# Mutating a nanobody against a DUF6876 domain-containing protein

The target is a DUF6876 domain-containing protein, or possibly one domain of it.

Target sequence: MEEFRLNSTYEFNQFAGGSESVYKYTFGIRITEGIKYLADTYECYWLLDLICIHSREIKYTQEFQVWILKRVKGNHFKLSVEDGNKNVIKEIDIRFSDFKADLVHVWLENEVIHLPNEH

The binder is a 125-residue nanobody with this starting sequence: EVQLVESGGGLVQAGGSLRLFCAASGFDFDKYSMAWLRQAPGKRREWVAYILVGGWTNYADSVRDRFTISRDNAKNTVSLQMNSLKPEDTAIYFCAAVSGYVTGRTIKEEDVDHWGQGTQVTVSS

The predicted pose of the binder on its target:
């Protein structure tokens, strides 16, 4: 059974090379067109909320953040943040989500959440 | 002390409209997702609508396109505009602050950190 890795799907190639526009979100964080598409299409604005809330806890020591949502088993997920050198800084247990994919990566830098291919 | 105080409930004829309000105090309102749930006579409490910290909204299928949730972080209020009301919408409506965070498309009652007292909405045929 193959893992549904959201970032590697064809539909997200359209965002490669970045975005001319960013949208205001919350806590002084903005999101790109690719992130808006992700949240709208996969109904995961809740993921953006978690990132906005928890990123503030580590922003003074980690300005570049790699956020990873990964299915552990069934509806159980883990949300982690790494420093771009694959060092895990924080993990948040998500006991239940109906998120459809098995894995998605998003980045937070310069107070903008964006897809890895939008830098 | 945490308080959620609902108002705006009442009796309305089918096809009519009603607007509920919820005033929040005693907690950091702008860090909570807010929701309305309802409990009809003899039924389990069910979620109706929620609004995330970032402002995104979602609705139960039974009320989609008829109800609109909104929030005002400056005033610490949440409202529920209810249009095209049906007798099936008769229930006690509860304002709720969601504990921790919404982590999917639906809200579970066990995830609610703070409840209001509820306000009765009665829709006559």

The site on the target includes a helical surface bearing Y45, W46, D49, L50, I53, H54 and R56. Around it lie strand residues such as Y25, T26, I92 and I94, and the loop residues F27, E43, F96, S97 and D98.

All structures and binding outcomes here come from computation rather than measurement. Residues are numbered sequentially along each chain, not by an antibody scheme. Each mutant is made from and compared with the baseline, the best design so far.

## 1. L52Y and R105Y

With L52Y and R105Y, does the binder become less sticky toward the target?

Yes, it is predicted to be less sticky, and the baseline stays. Binder L52 in CDR2 rests against target Y45 and W46, while R105 in CDR3 forms salt bridges with target E43 and D98. The mutant cannot be placed reliably on the target, so its contacts cannot show which tyrosine is responsible.

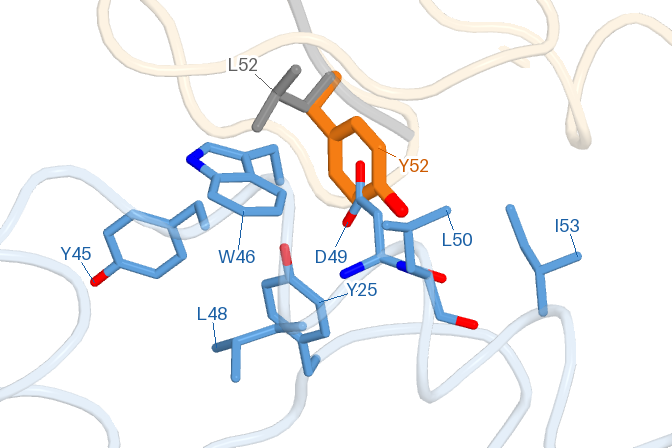
L52Y is laid onto the baseline pose near target Y45, W46 and D49, with the old side chain gray, the new one orange and target residues blue. Throughout, dashed lines are the polar contacts of just the one model drawn; the description keeps to bonds found in a majority of the models.

## 2. W56Y

What is your verdict on W56Y: a help, a hindrance, or neither?

A help to predicted binding, and Y56 joins the baseline. Both rings at this CDR2 position lie against target Y45. Elsewhere, binder V53 and T103 gain packing with target D49 and S97 respectively, while binder Y101 and R105 lose some of theirs. A single ring may fit here better than tryptophan's fused pair, though these mixed changes do not settle the reason.

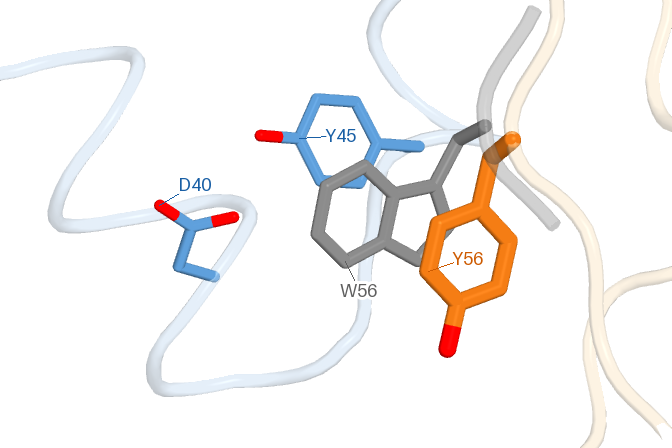
W56Y is shown with target D40 and Y45.

## 3. G54Y

What does G54Y do to binding?

It severely impairs predicted binding and is dropped. Binder G54 in CDR2 hydrogen bonds through its backbone to target D49, whereas the mutant has no dependable bound structure. Glycine lets a backbone approach closely and bend in unusual ways, and a bulky tyrosine probably interferes with one or both.

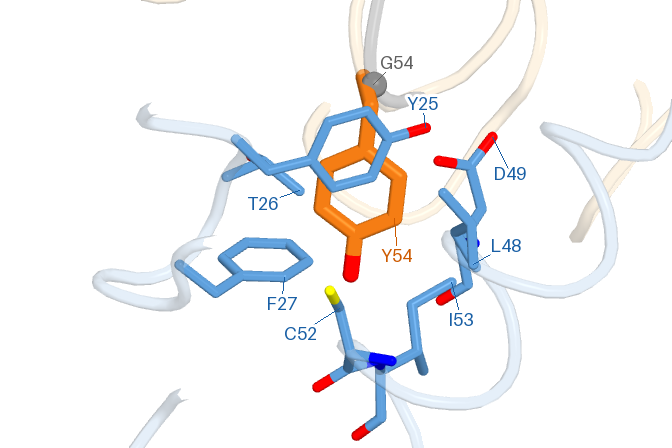
G54Y is laid onto the baseline pose near target Y25, T26, F27 and D49.

## 4. Y56F and R105S

Do Y56F and R105S weaken or strengthen binding?

Neither; predicted binding is about steady, and the baseline is kept. Binder F56 still meets target Y45 without the hydroxyl. Binder S105 gives up arginine's salt bridge to target E43, but touches that residue, retains the backbone hydrogen bond to target D98 and adds further hydrogen bonding there. Neither the hydroxyl nor the charge seems essential, although opposing effects could be cancelling.

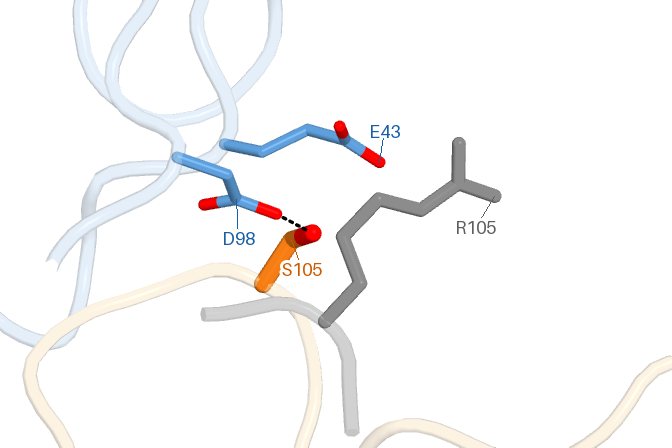
R105S is shown with target E43 and D98.

## 5. G54V

Does G54V undermine what the baseline already does well?

Yes, it undermines modelled binding, so glycine stays. Binder V54 presses against target Y25, T26 and D49, but the pose shifts and the backbone hydrogen bonds from binder positions 53 and 54 to D49 disappear. Binder V53 also leaves target F27. The added packing, including some from CDR3, apparently cannot replace the close backbone approach.

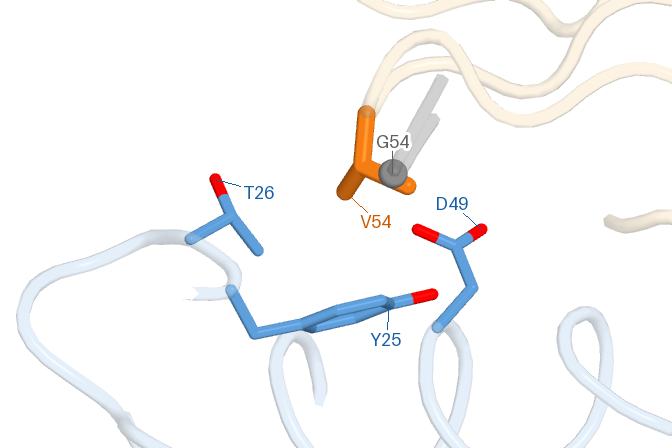
G54V is shown with target Y25, T26 and D49.

## 6. K31E and V53I

With K31E and V53I, does the binder become less sticky?

No, it is predicted to be stickier, and both mutations enter the baseline. Binder K31 in CDR1 holds a positive charge near target R56; E31 replaces that repulsion with a salt bridge and also touches target I53. In CDR2, the binder's own I53 keeps valine's contacts with target F27, D49 and I53. The charge reversal is the likelier cause, but it is not tested alone.

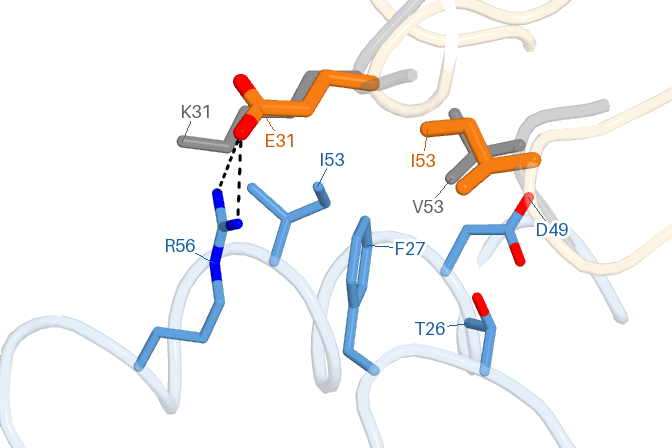
V53I and K31E are shown with target F27, D49, I53 and R56.

## 7. L52F and T103G

Are L52F and T103G a help, a hindrance, or neither?

A major hindrance to predicted binding, and neither is kept. Binder F52 retains target Y45 but loses leucine's contact with W46. In CDR3, G103 still hydrogen bonds through its backbone to target F96 and S97, but threonine's packing against W46, I94 and S97 is gone. Both mutations withdraw contact from target W46, which may explain the loss without showing which matters more.

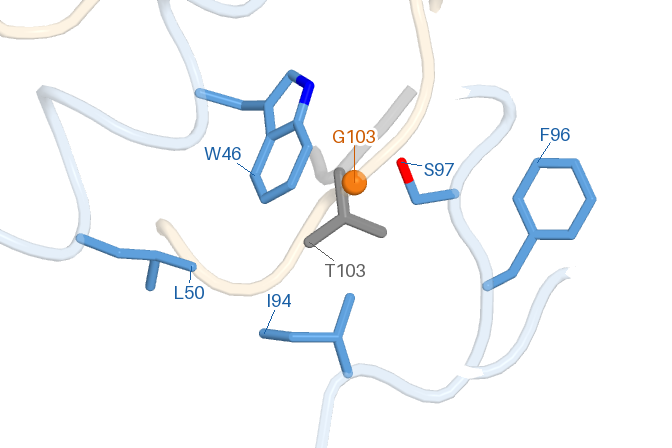
T103G is shown with target W46, I94, F96 and S97.

## 8. G100P

What does G100P do to binding?

It greatly enhances predicted binding, and P100 joins the baseline. Binder G100 in CDR3 has no lasting contact with the target, whereas proline settles against the helix at L50 and I53. Binder D30 also reaches target F27, although some packing elsewhere is lost. Proline's nonpolar ring probably suits this hydrophobic patch, and its restricted backbone may help hold the loop in shape.

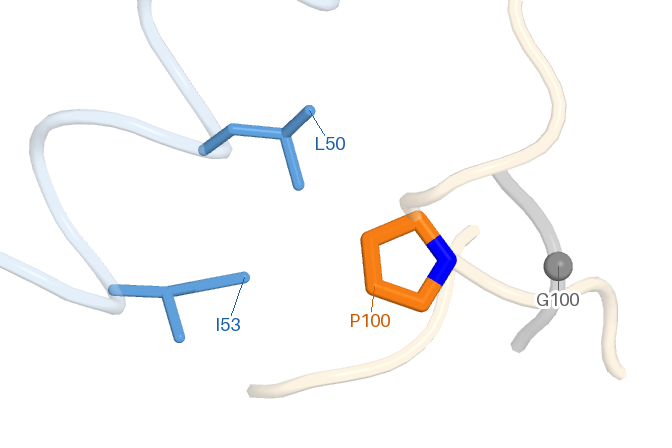
G100P is shown with target L50 and I53, with the old binder laid onto the new pose.

## 9. L52Y

Does L52Y alone weaken or strengthen binding?

Neither; computed binding is about the same, and the baseline keeps leucine. Binder L52 now touches only target Y45, while tyrosine also reaches W46 and D49. Binder Y56 gains target Y25 and K36 as well. The contacts do not explain why this broader footprint brings no clear benefit. Tyrosine's acceptability here casts suspicion on R105Y in the first mutant, though the backgrounds differ.

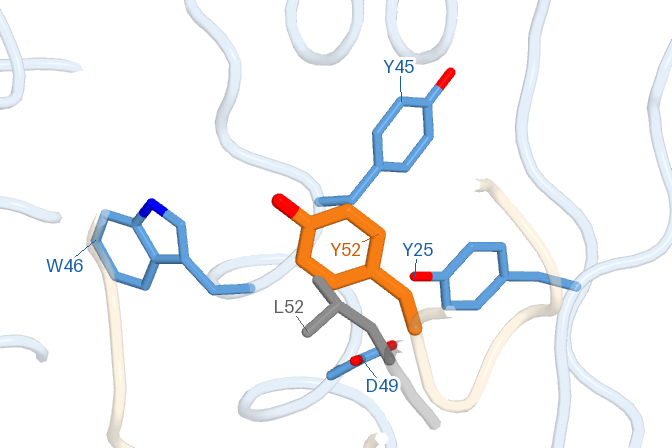
L52Y is shown with target Y25, Y45, W46 and D49.

## 10. P100A and Y101E

Do P100A and Y101E undermine what the baseline does well?

Yes, they badly undermine predicted binding and are discarded. Binder A100 only grazes target L50 and I53, where proline sits snugly. Its CDR3 neighbour Y101 lies against target L50 and I92 and hydrogen bonds to H54, but E101 finds no steady partner. A smaller side chain beside a charged one probably leaves this hydrophobic surface poorly covered.

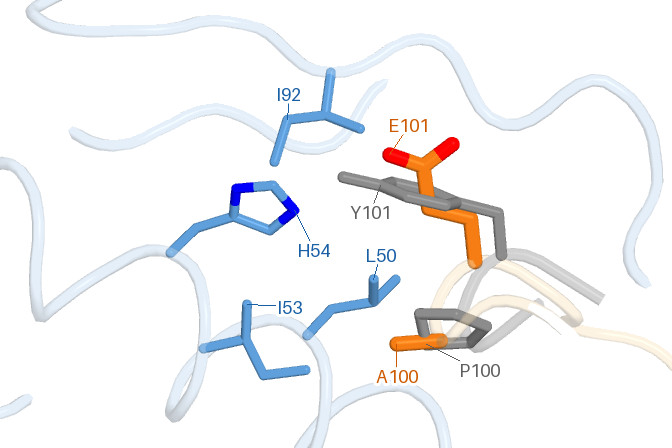
Y101E and P100A are shown with target L50, I53, H54 and I92.

## 11. Y101D

With Y101D, does the binder become less sticky?

Yes, it is expected to be less sticky, so tyrosine stays. Binder D101 loses the contacts with target L50, I92 and H54, and sits instead against W46 and the similarly negative D49. Binder I53 also loses its backbone hydrogen bond to D49, and binder P100 loses target I53. Lost aromatic packing and charge repulsion probably both contribute.

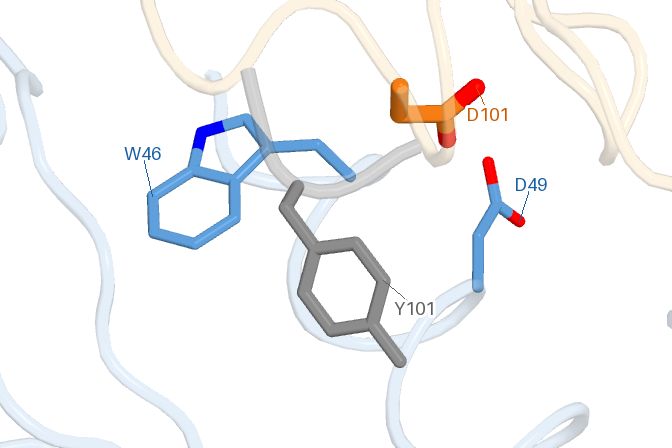
Y101D is shown with target W46 and D49, with the old binder laid onto the new pose.

## 12. D30W, L52F and P100G

What is your verdict on D30W, L52F and P100G: a help, a hindrance, or neither?

A large hindrance to predicted binding, leaving the baseline unchanged. Before mutation, binder D30 in CDR1 touches target F27, binder L52 meets Y45, and binder P100 covers L50 and I53. No trustworthy pose emerges for the mutant. Undoing the favorable G100P probably costs much, but the other mutations may share the blame.

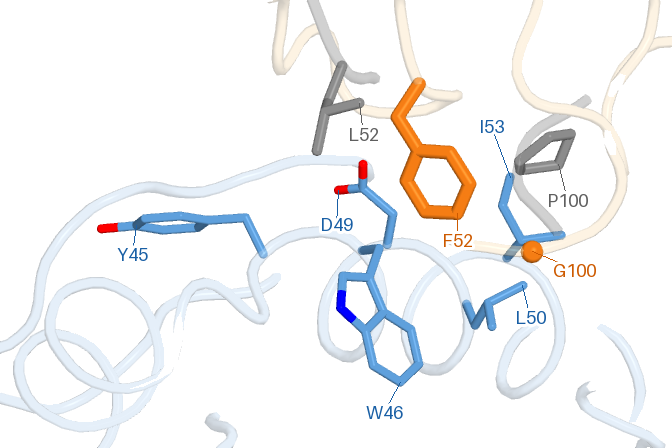
L52F and P100G are shown with target Y45, W46, L50 and I53.

## 13. I53N and P100K

What do I53N and P100K do to binding?

They sharply impair modelled binding and are not carried forward. Binder I53 ordinarily lies against target D49 and I53, and binder P100 against target L50 and I53. The mutant's placement is too uncertain to give new contacts. Polar asparagine and charged lysine plausibly suit the hydrophobic surface around target I53 poorly, though their effects cannot be separated.

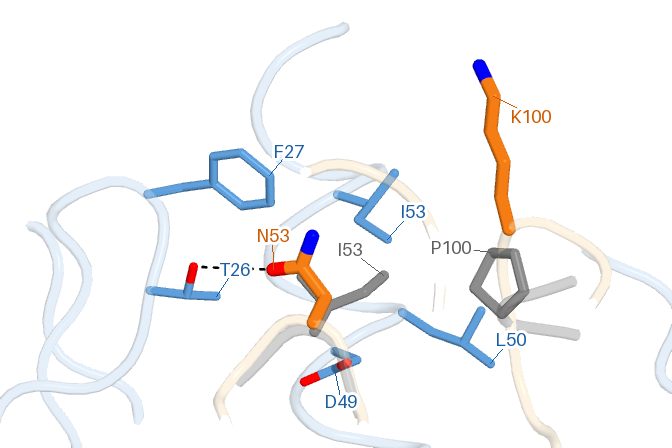
I53N and P100K are shown with target F27, D49, L50 and I53.

## 14. T103I

Does T103I weaken or strengthen binding?

It greatly weakens predicted binding, so threonine stays. Binder T103 nestles against target W46 and S97 and hydrogen bonds to the backbone of F96. Isoleucine keeps W46 and bonds to F96 backbone to backbone, but loses S97, while binder R105 loses its packing with target E43. This spot seems to favor a small side chain with a hydroxyl that can serve the target's backbone.

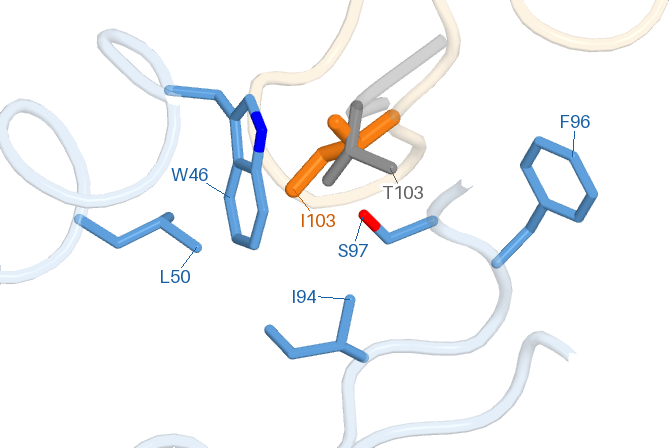
T103I is shown with target W46, I94, F96 and S97.

## 15. I53V, G54A and G104L

Do I53V, G54A and G104L undermine what the baseline does well?

Yes, predicted binding falls steeply, and the set is rejected. Binder V53 preserves its backbone hydrogen bond to target D49, and L104 in CDR3 reaches target F96 where glycine has no steady contact. Binder A54, however, trades its backbone bond to D49 for contact with target Y25 and T26. That echo of G54V makes alanine a likely culprit, though G104L is never tested alone.

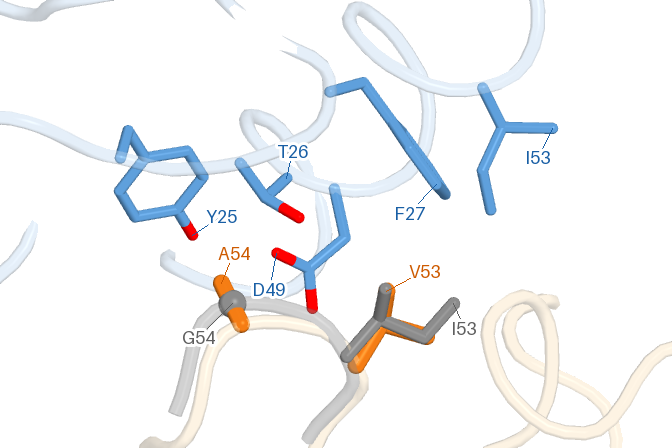
I53V and G54A are shown with target Y25, T26, F27 and D49.

## 16. S33R, L52Y and I53V

With S33R, L52Y and I53V, does the binder become less sticky?

No, it is predicted to be stickier, and this mutant becomes the baseline. In CDR1, binder R33 just brushes target W46, where serine has no steady contact. Binder Y52 extends from target Y45 to W46 and D49. Binder V53 keeps D49 and exchanges target I53 for T26 and F27.

Elsewhere, binder Y56 gains target Y25 and K36, while binder R105 loses its salt bridge to D98. Since L52Y alone changes little, the gain presumably involves the other mutations or the combination.

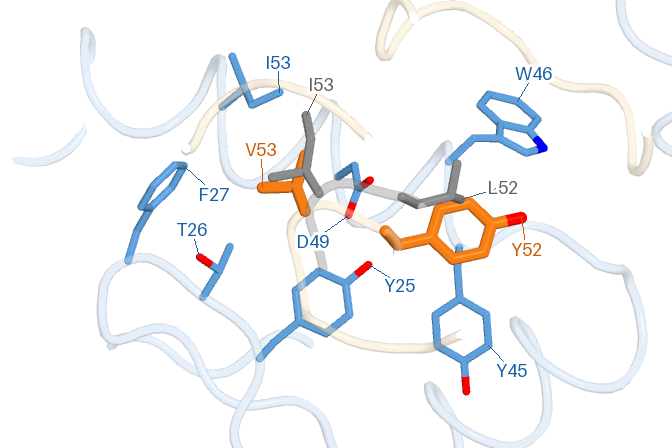
I53V and L52Y are shown with target T26, F27, Y45, W46 and D49.

## 17. Y52V, G54T and T103I

Are Y52V, G54T and T103I a help, a hindrance, or neither?

A severe hindrance to predicted binding, and none is kept. Binder V52 loses target Y45 and W46 and scarcely reaches D49. Binder T54 touches target T26 and hydrogen bonds to D49, but glycine's backbone bond is gone. Binder I103 stays against target W46 and S97, without threonine's hydroxyl. The pose shifts, and binder E31 loses its salt bridge to target R56. T103I is very costly alone, and the other mutations may add to the damage.

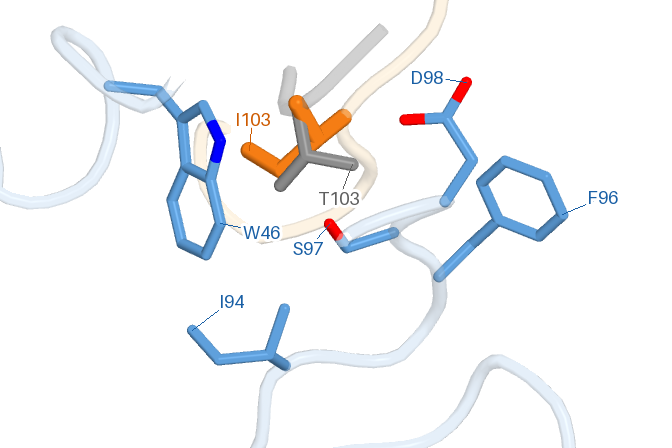
T103I is shown with target W46, F96, S97 and D98.

## What this target wants from a binder

The best design overall is mutant 16, which is predicted to bind far better than the start. It carries K31E, S33R, L52Y, W56Y and G100P, with position 53 back at valine.

Final sequence: EVQLVESGGGLVQAGGSLRLFCAASGFDFDEYRMAWLRQAPGKRREWVAYIYVGGYTNYADSVRDRFTISRDNAKNTVSLQMNSLKPEDTAIYFCAAVSPYVTGRTIKEEDVDHWGQGTQVTVSS

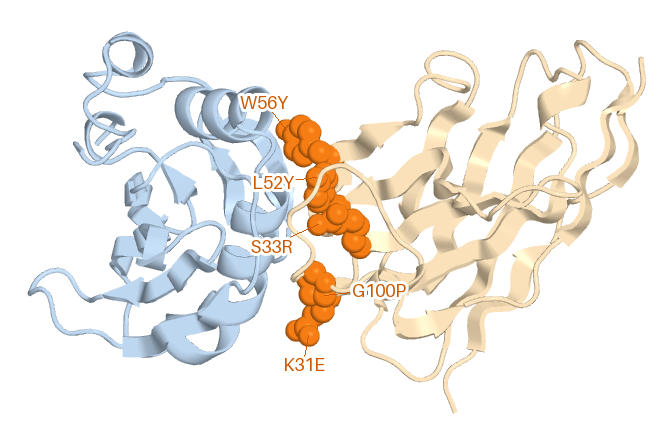
The whole final complex is shown with the target pale blue, the binder pale orange and the side chains that differ from the start as orange spheres.

In CDR3, the predictions favor proline at 100 and tyrosine at 101 over the target's hydrophobic L50, I53 and I92, with the tyrosine also hydrogen bonding to H54. They favor a small, hydroxyl-bearing threonine at 103, beside target W46 and the F96 backbone. The salt bridges of binder R105 appear dispensable.

In CDR2, they favor glycine at 54 and valine or isoleucine at 53, letting the backbone hydrogen bond to target D49. Tyrosine at 56 outperforms tryptophan beside target Y45, while position 52 accepts leucine or tyrosine. In CDR1, glutamate at 31 complements target R56, although the evidence comes from a paired mutation.

The predictions argue against adding a side chain at binder position 54, placing an acid at 101, or putting isoleucine at 103. Every combination that removes P100 or T103 also fares much worse. Extra packing elsewhere does not appear to compensate for disturbing these positions.